A tyrosine on a β-strand stands out in this binding site, which is otherwise built mostly from proline-rich loops. It belongs to our target, a luciferase domain-containing protein from the Bacteroidota/Chlorobiota group, which a 93-residue minibinder engages through two helices. Every structure and every effect on binding described here comes from computation, not experiment.

Target sequence: MTLHYDFELPKRTGAKPTTTPSNPHMQLDQQPKDRKLVDELIGWAFSLPDISKEYSKISVPGAQAMCMSEEKMCTHCNAFMVETEFAHFHPAPDGSMHLGLPQRDVKKVIELGWGELHPVVHKGWLPPNFIMVYAPRNEEEADEIKKIIFRSYQFAIGEISD

Starting binder sequence: SDEELIEAFFALFAAVIASELDDDDREKFGEDGYDLIFEAFKNGEADDFNFDKAYDILKKYFDEDQLEEIKEKMEEEAEDDPDLRELIEELFG

Backbone model:
């Protein structure tokens, strides 16, 4: 059974982070001073069931990818950037990530200021449901970003759909 | 365009380097790579790519024989792209 539900996010405060205008798509400011905040978020993401940690096949060297087990991955969804990879985290000190979401959720995440489209989407190289999510600046933001990561996980495992 | 050429170069560079790095070095290379990209885009627009810094980073991870192999792999992938080959020559200089 596929579940549809809206997830709730507050508006991200402050100015949009500076990011690169092209590949590699990287966040250039507003990282937390304490890298442990990002490390704990990443550790939580890799604790989700049926996830393997691999180096990303499509991001910069050192980027860590969330890969769904082939047994569990949805087969009729657009959740995966390549093979079983549905999300990846950029190496230090960047702290941002790319992930896939259902299109209506992409709109919410971007409108509330938590992320932006990948720059190659405008060139047609990547579908518009793949976005950057900005690095957390504090624990409260990390808790909100967990919701976004979990939403992407639900998409990849087939619990939600477009 | 110049942006498309730089993007293609980064993609080629990253792909070849990732195939040659030991797992133990990937995270540290990722940090060095961020510094390189930050310098290129710190003003929000592409600046000149720092080929000397990129080569100095490569020397931290690869010996002379490995660097020659990396160059050859990049040249093979860029065989039909003279602009891309020019950037490869700039890197290995």
């Amino acid at each position: 059974m596929t579940l549809h539900y809206d997830f709730e996010l507050p508006k991200r405060t402050g100015a949009k982070p500076t990011t690169t205008p092209s590949n590699p798509h990287m966040q250039l400011d507003q990282q937390p001073k304490d890298r442990k905040l990002v490390d704990e978020l990443i550790g939580w993401a890799f604790s989700l069931p049926d996830i393997s940690k691999e180096y990303s096949k499509i991001s910069v060297p050192g980027a860590q990818a969330m890969c769904m087990s082939e047994e569990k991955m949805c087969t009729h969804c657009n959740a995966f950037m390549v093979e079983t990879e549905f999300a990846h985290f950029h190496p230090a000190p960047d702290g941002s990530m790319h992930l896939g979401l259902p299109q209506r959720d992409v709109k919410k995440v971007i409108e509330l200021g938590w992320g932006e489209l990948h720059p190659v989407v405008h060139k047609g190289w990547l579908p518009p449901n793949f976005i950057m999510v900005y690095a957390p600046r504090n624990e409260e933001e990390a808790d909100e970003i967990k919701k976004i990561i979990f939403r992407s996980y639900q998409f990849a495992i087939g619990e939600i759909s477009d | 365009s110049d942006e498309e050429l730089i993007e293609a170069f980064f993609a080629l560079f990253a792909a070849v380097i990732a195939s040659e790095l030991d797992d133990d070095d990937r995270e540290k290379f990722g940090e060095d790579g961020y510094d390189l990209i930050f310098e290129a885009f710190k003003n929000g627009e592409a600046d000149d790519f720092n080929f000397d810094k990129a080569y100095d980073i490569l020397k931290k991870y690869f010996d002379e024989d490995q660097l020659e192999e990396i160059k050859e792999k990049m040249e093979e992938e860029a065989e039909d792209d003279p602009d891309l080959r020019e950037l490869i020559e700039e890197l290995f200089g």

Binder helix 1 meets target S22, N23, P24 and K123. Helix 2 runs from the target's tyrosine, Y55, past P61 and the loop around P93 to the stretch from T20 to Q31. Mutations are always in the binder, and each round modifies the current lead, initially the starting design.

## Round 1: D23V/G30L/F41I

Binder D23 rests against target Y55 and makes a backbone hydrogen bond to it. G30 grazes target P61, P91 and A92, while F41 covers target T20 and P21. Predicted binding suffers badly, and no reliable pose emerges. Leucine may crowd the space that glycine leaves open, but any of the three mutations could be responsible.

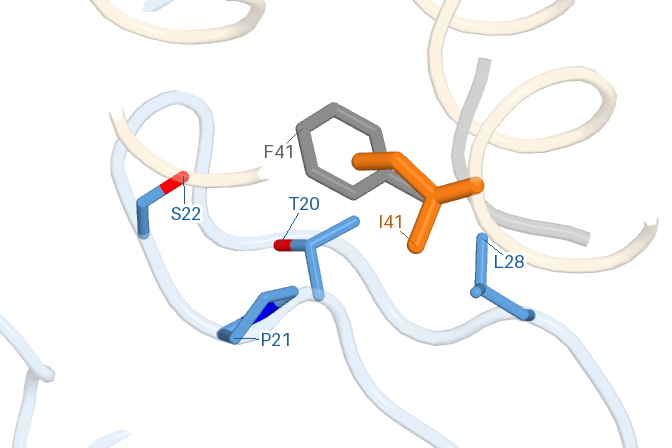
F41I laid onto the earlier pose near target T20, P21, S22 and L28, with the old side chain gray, the new one orange and target residues blue. Only one of the repeated predictions is pictured each time, with dashes for its possible hydrogen bonds; the discussion ignores those that don't recur across predictions.

## Round 2: D23S/E31L

Binder D23, the partner of target Y55, now changes alongside E31, which lies against target A92. This pair likely scores far worse than the current lead. The binder cannot be placed with confidence, suggesting that at least one of these acidic residues helps seat helix 2.

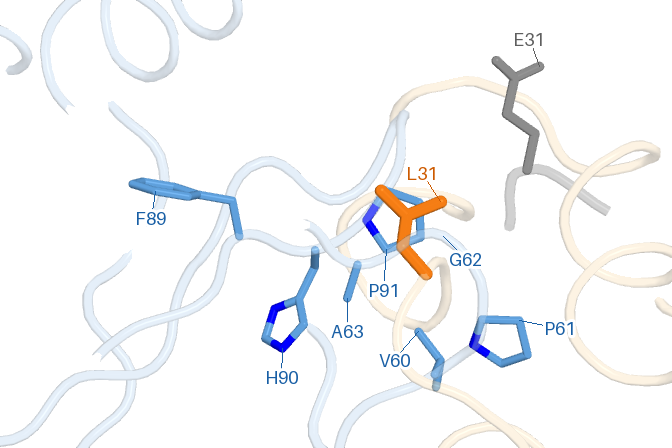
E31L laid onto the earlier pose near target V60, P61, G62 and P91.

## Round 3: F10Y/E31D/F38L

Binder F10, E31 and F38 touch target P24, A92 and L28, respectively. With these mutations, the modelled binder appears to hold much less tightly, and its position is uncertain. All three are conservative, although the shorter aspartate might fail to reach target A92.

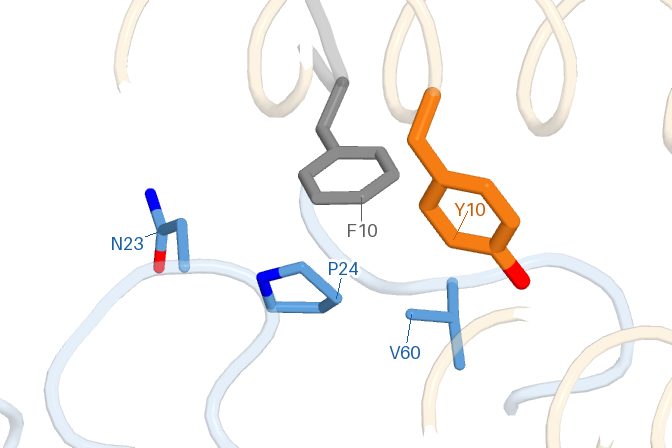
F10Y near target N23, P24 and V60.

## Round 4: F10E/E31D/F38W

The same contacts with target P24, A92 and L28 are in play. Computed binding falls steeply, leaving no dependable pose. E31D is shared with the previous round and so is a suspect, but a charge beside proline or a bulky tryptophan could also hurt.

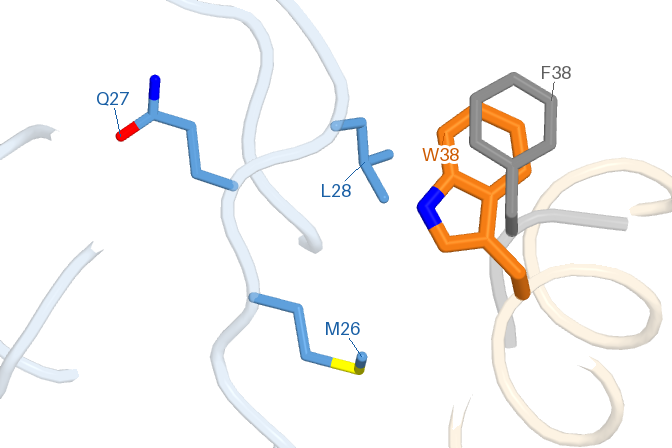
F38W near target M26, Q27 and L28.

## Round 5: E7W/Y34R

Binder E7 hydrogen-bonds to the backbone of target N23 and forms a salt bridge with target K123. Y34 nestles among target M26, P93 and D94, hydrogen-bonding to Q31 and the Q27 backbone. The variant is predicted to be far worse than the current lead. It finds no convincing pose, plausibly because two well-connected side chains disappear together.

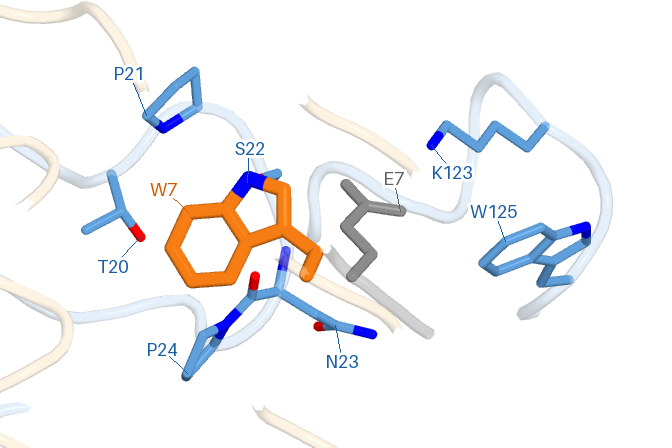
E7W laid onto the earlier pose near target S22, N23, K123 and W125.

## Round 6: F38A/F41Y

Binder F38 leans on target L28, and F41 on target T20 and P21. With F38A/F41Y, the binder is predicted to bind more tightly, and it becomes the current lead.

A38 only brushes target M26 and L28, so a large ring is dispensable here. Y41 keeps the old packing and adds a hydrogen bond to target S22. Either the new hydroxyl or the reduced bulk could explain the gain.

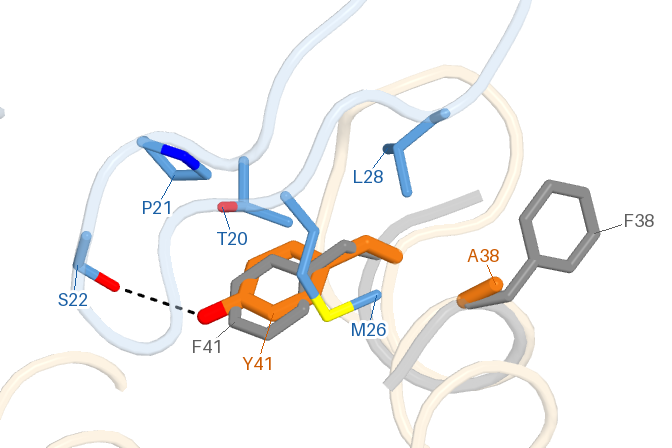
F41Y and F38A with target T20, P21, S22, M26 and L28.

## Round 7: A11I/I37V

Binder A11 has no persistent target contact, while I37 sits against target P24 and M26. Predicted binding improves, and both mutations carry forward.

V37 keeps both partners, and I11 still has none. Hydrogen bonds from binder E27 to target Q64 and from binder Y41 to target S22 are lost, so the contacts do not explain the improvement.

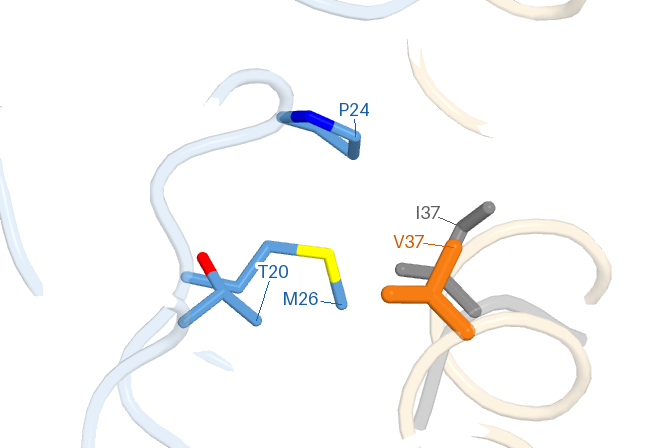
I37V with target T20, P24 and M26.

## Round 8: F10Y/R26E

Binder F10 contacts target P24, and R26 lies along target Y55. The pair likely scores about the same as the current lead, which stays.

Both new residues retain those contacts, with Y10 adding target V60 and E26 adding target P61. The tolerated charge reversal suggests that binder position 26 works mainly through its carbon chain. F10Y also now looks an unlikely sole cause of the loss in round 3.

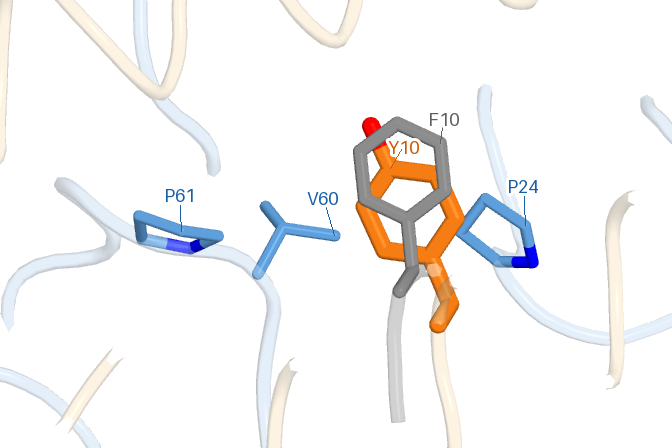
F10Y with target P24, V60 and P61.

## Round 9: E3D/E7R

In the current lead, E3 touches target S22, while E7 hydrogen-bonds to target N23, contacts W125 and pairs with K123. With E3D/E7R, the modelled grip appears much weaker.

Neither new residue holds a steady contact, and fresh packing of binder I17 on target P61 and binder R26 on target G62 does not compensate. Replacing a lysine's acidic partner with a positive charge is the likelier problem, though E7R is not tested alone.

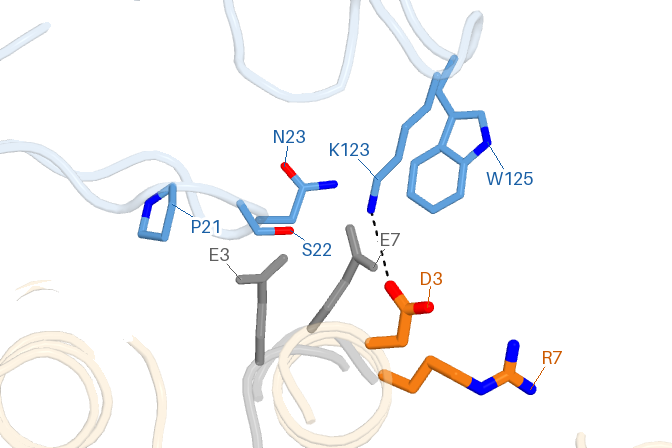
E7R and E3D near target S22, N23, K123 and W125.

## Round 10: E27D/V37A/Y41D

Binder E27 skims target Y55 and G62, V37 meets target P24 and M26, and Y41 covers target T20 and P21. Predicted binding suffers heavily, with no trustworthy pose. Helix 2 probably loses too much nonpolar surface facing this loop.

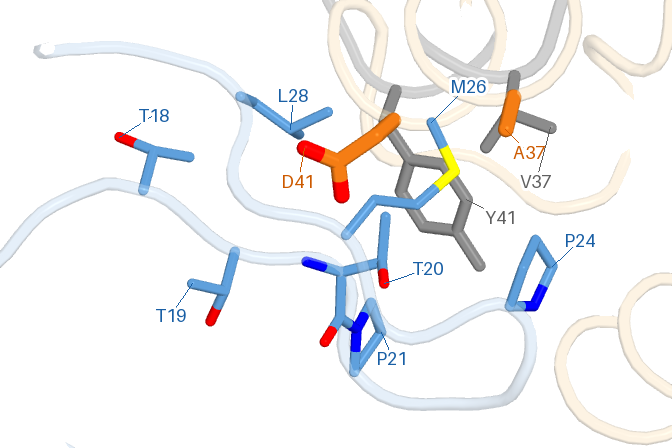
Y41D and V37A laid onto the earlier pose near target T20, P21, P24 and M26.

## Round 11: E7R/G30T/Y34F

Binder E7 engages target N23 and K123, G30 lies just beside target P61 and P91, and Y34 hydrogen-bonds to target Q27 and Q31. The computed interface is likely far poorer than the current lead's, and the pose is unresolved. The reversed charge, the added bulk and the missing hydroxyl are all plausible causes.

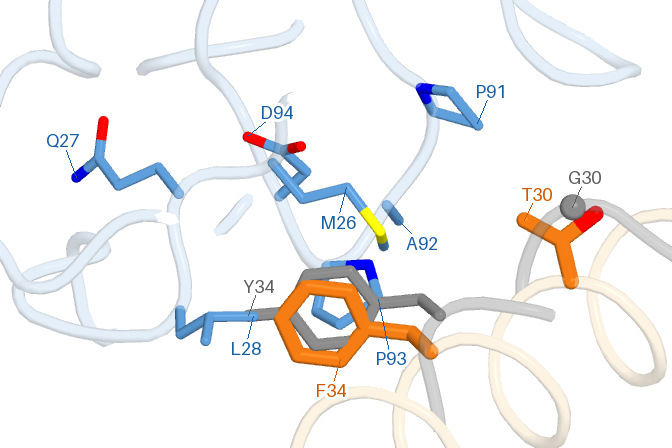
Y34F and G30T near target M26, Q27, P91, P93 and D94.

## Round 12: E27N/Y34H

Binder E27 only grazes target Y55 and G62, whereas Y34 supplements its hydrogen bonds with packing against target M26, L28, P93 and D94. With E27N/Y34H, the binder is expected to bind far less tightly.

N27 brushes target G62 and P91. H34 keeps the packing and the bond to the target Q27 backbone but lacks the one to Q31. The smaller, more polar ring may fill this niche poorly, although losing the charge of E27 could also matter.

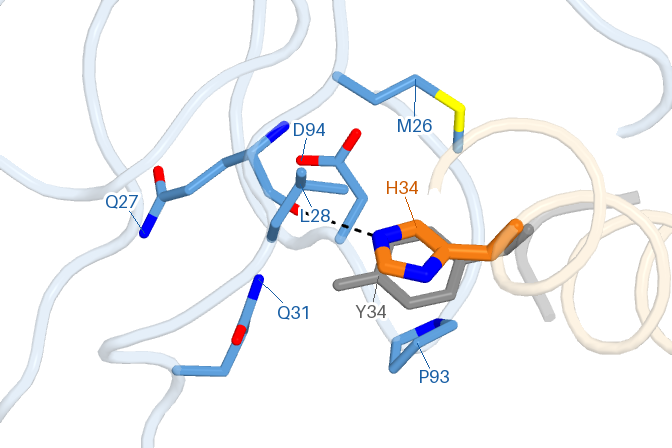
Y34H with target M26, Q27, L28, Q31, P93 and D94.

## Round 13: F10Y/R26E/G33L

The mutations from round 8, facing target P24 and Y55, return with a change at binder G33, which has no stable target contact. Predicted binding improves, and all three enter the current lead.

L33 reaches target V60. Y10 and E26 keep the old partners, and E26 hydrogen-bonds to the target G62 backbone. Since F10Y/R26E alone makes little difference to the same lead, G33L earns the credit in this combination, probably by pairing two nonpolar side chains. Leucine also favors a helix more than glycine does.

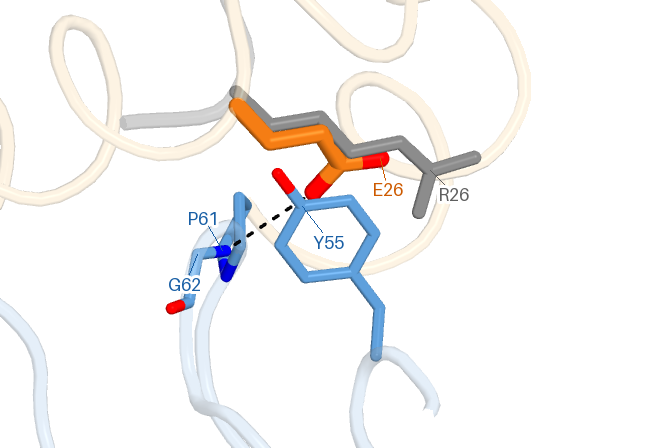
R26E with target Y55, P61 and G62.

## Round 14: A15G/V16A

Neither A15 nor V16, both in binder helix 1, steadily touches the target. This variant likely scores worse than the current lead.

The new residues also stay clear of the target, yet binder E7 loses its bond to the target N23 backbone, and I11 loses a recently gained contact with that residue. Smaller side chains may loosen the helix and disturb the interface indirectly.

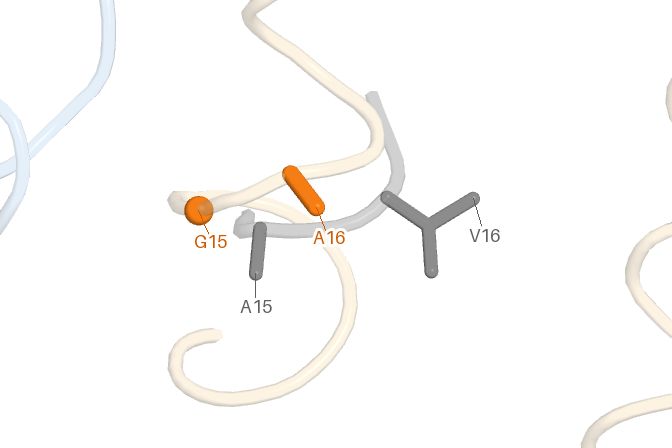
A15G and V16A, with no target residue near enough to draw.

## Round 15: E27R/V37L

Binder E27 now hydrogen-bonds to target Q64, and V37 rests on target P24 and M26. With E27R/V37L, the modelled binder appears to bind much more weakly.

R27 loses the bond and merely skims target G62. L37 keeps valine's partners, while contacts shift along helix 1. The charge reversal may be costly, or leucine's different branching may alter how the binder sits.

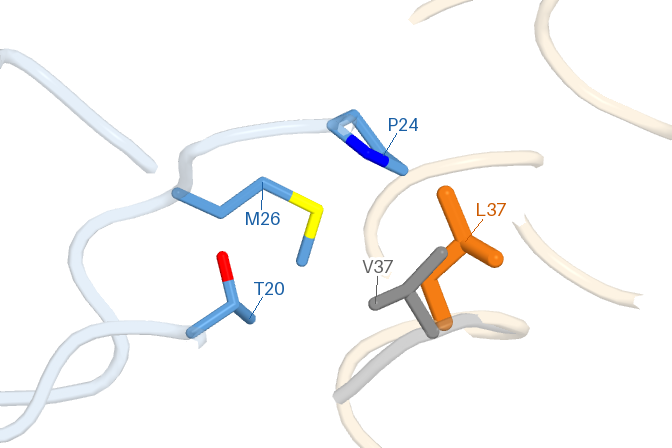
V37L with target T20, P24 and M26.

## Round 16: A18D/Y41Q

Binder A18 touches target P61, and Y41 now lies against target P21 and L28. Computed binding drops sharply, and no clear pose remains. Both mutations offer strongly polar groups to nonpolar surfaces, probably a poor trade for the water those groups must shed.

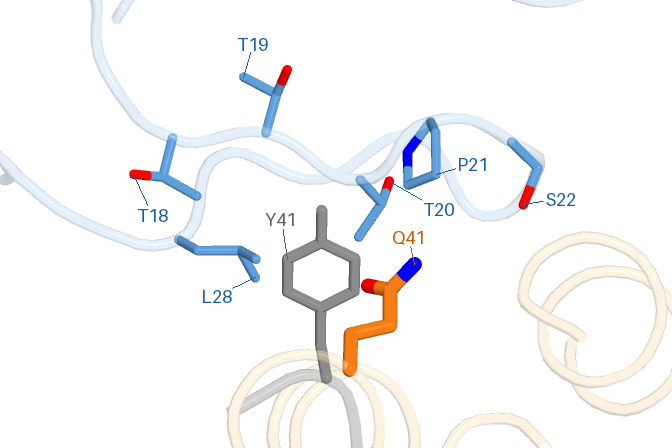
Y41Q laid onto the earlier pose near target T20, P21, S22 and L28.

## Round 17: E26I/K42D

Binder E26 contacts target Y55 and bonds to the G62 backbone, while K42 has no lasting target partner. Predicted binding is about equal to that of the current lead, which is kept.

I26 lies against target Y55 and P61, D42 stays out of contact, and binder E27 trades its bond to target Q64 for one to Y55. Again, packing seems to matter more than charge at position 26.

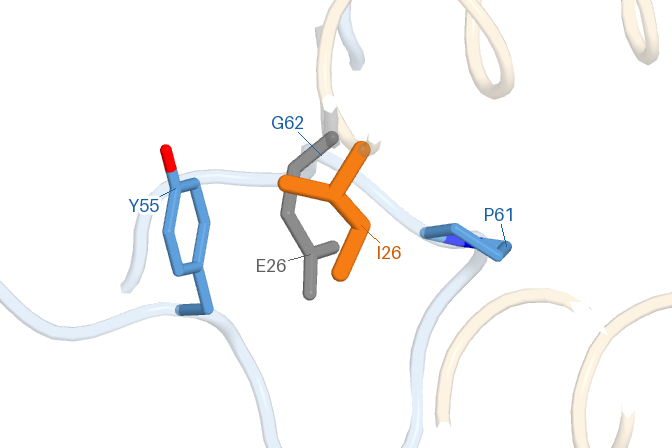
E26I with target Y55, P61 and G62.

## What the target wants

The best design comes from round 13. It carries F10Y/A11I/R26E/G33L/I37V/F38A/F41Y and is predicted to bind far better than the start.

Final binder sequence: SDEELIEAFYILFAAVIASELDDDDEEKFGEDLYDLVAEAYKNGEADDFNFDKAYDILKKYFDEDQLEEIKEKMEEEAEDDPDLRELIEELFG

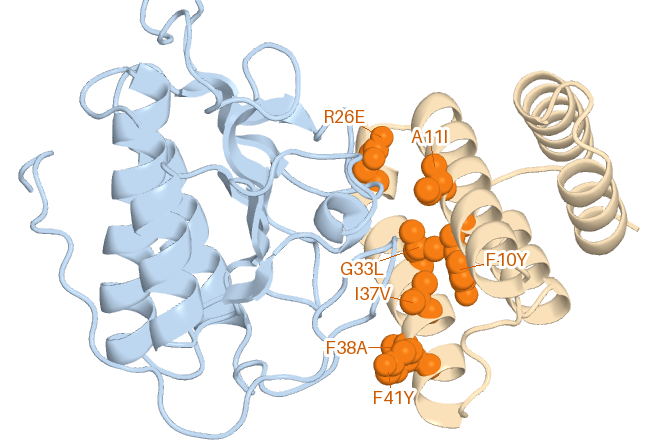
The final complex, with the target pale blue, the binder pale orange and side chains that differ from the start as orange spheres.

The predictions favor two well-connected binder residues: a glutamate at 7 for target N23 and K123, and a tyrosine at 34 between target M26 and P93. Around them they favor nonpolar packing, with leucine at 33 against target V60, valine at 37 against target P24 and M26, and aromatic rings at 10 and 41 against target P24 and P21. Binder position 38 can be small, and 26 accepts varied side chains that lie against target Y55.

The predictions also favor keeping binder D23, E27 and E31, a glycine at 30, and the noncontacting A15 and V16. They disfavor a positive charge at 7 or 27, aspartate at 18, and aspartate or glutamine in place of the ring at 41. Because every round combines mutations, these preferences for individual positions remain inferences.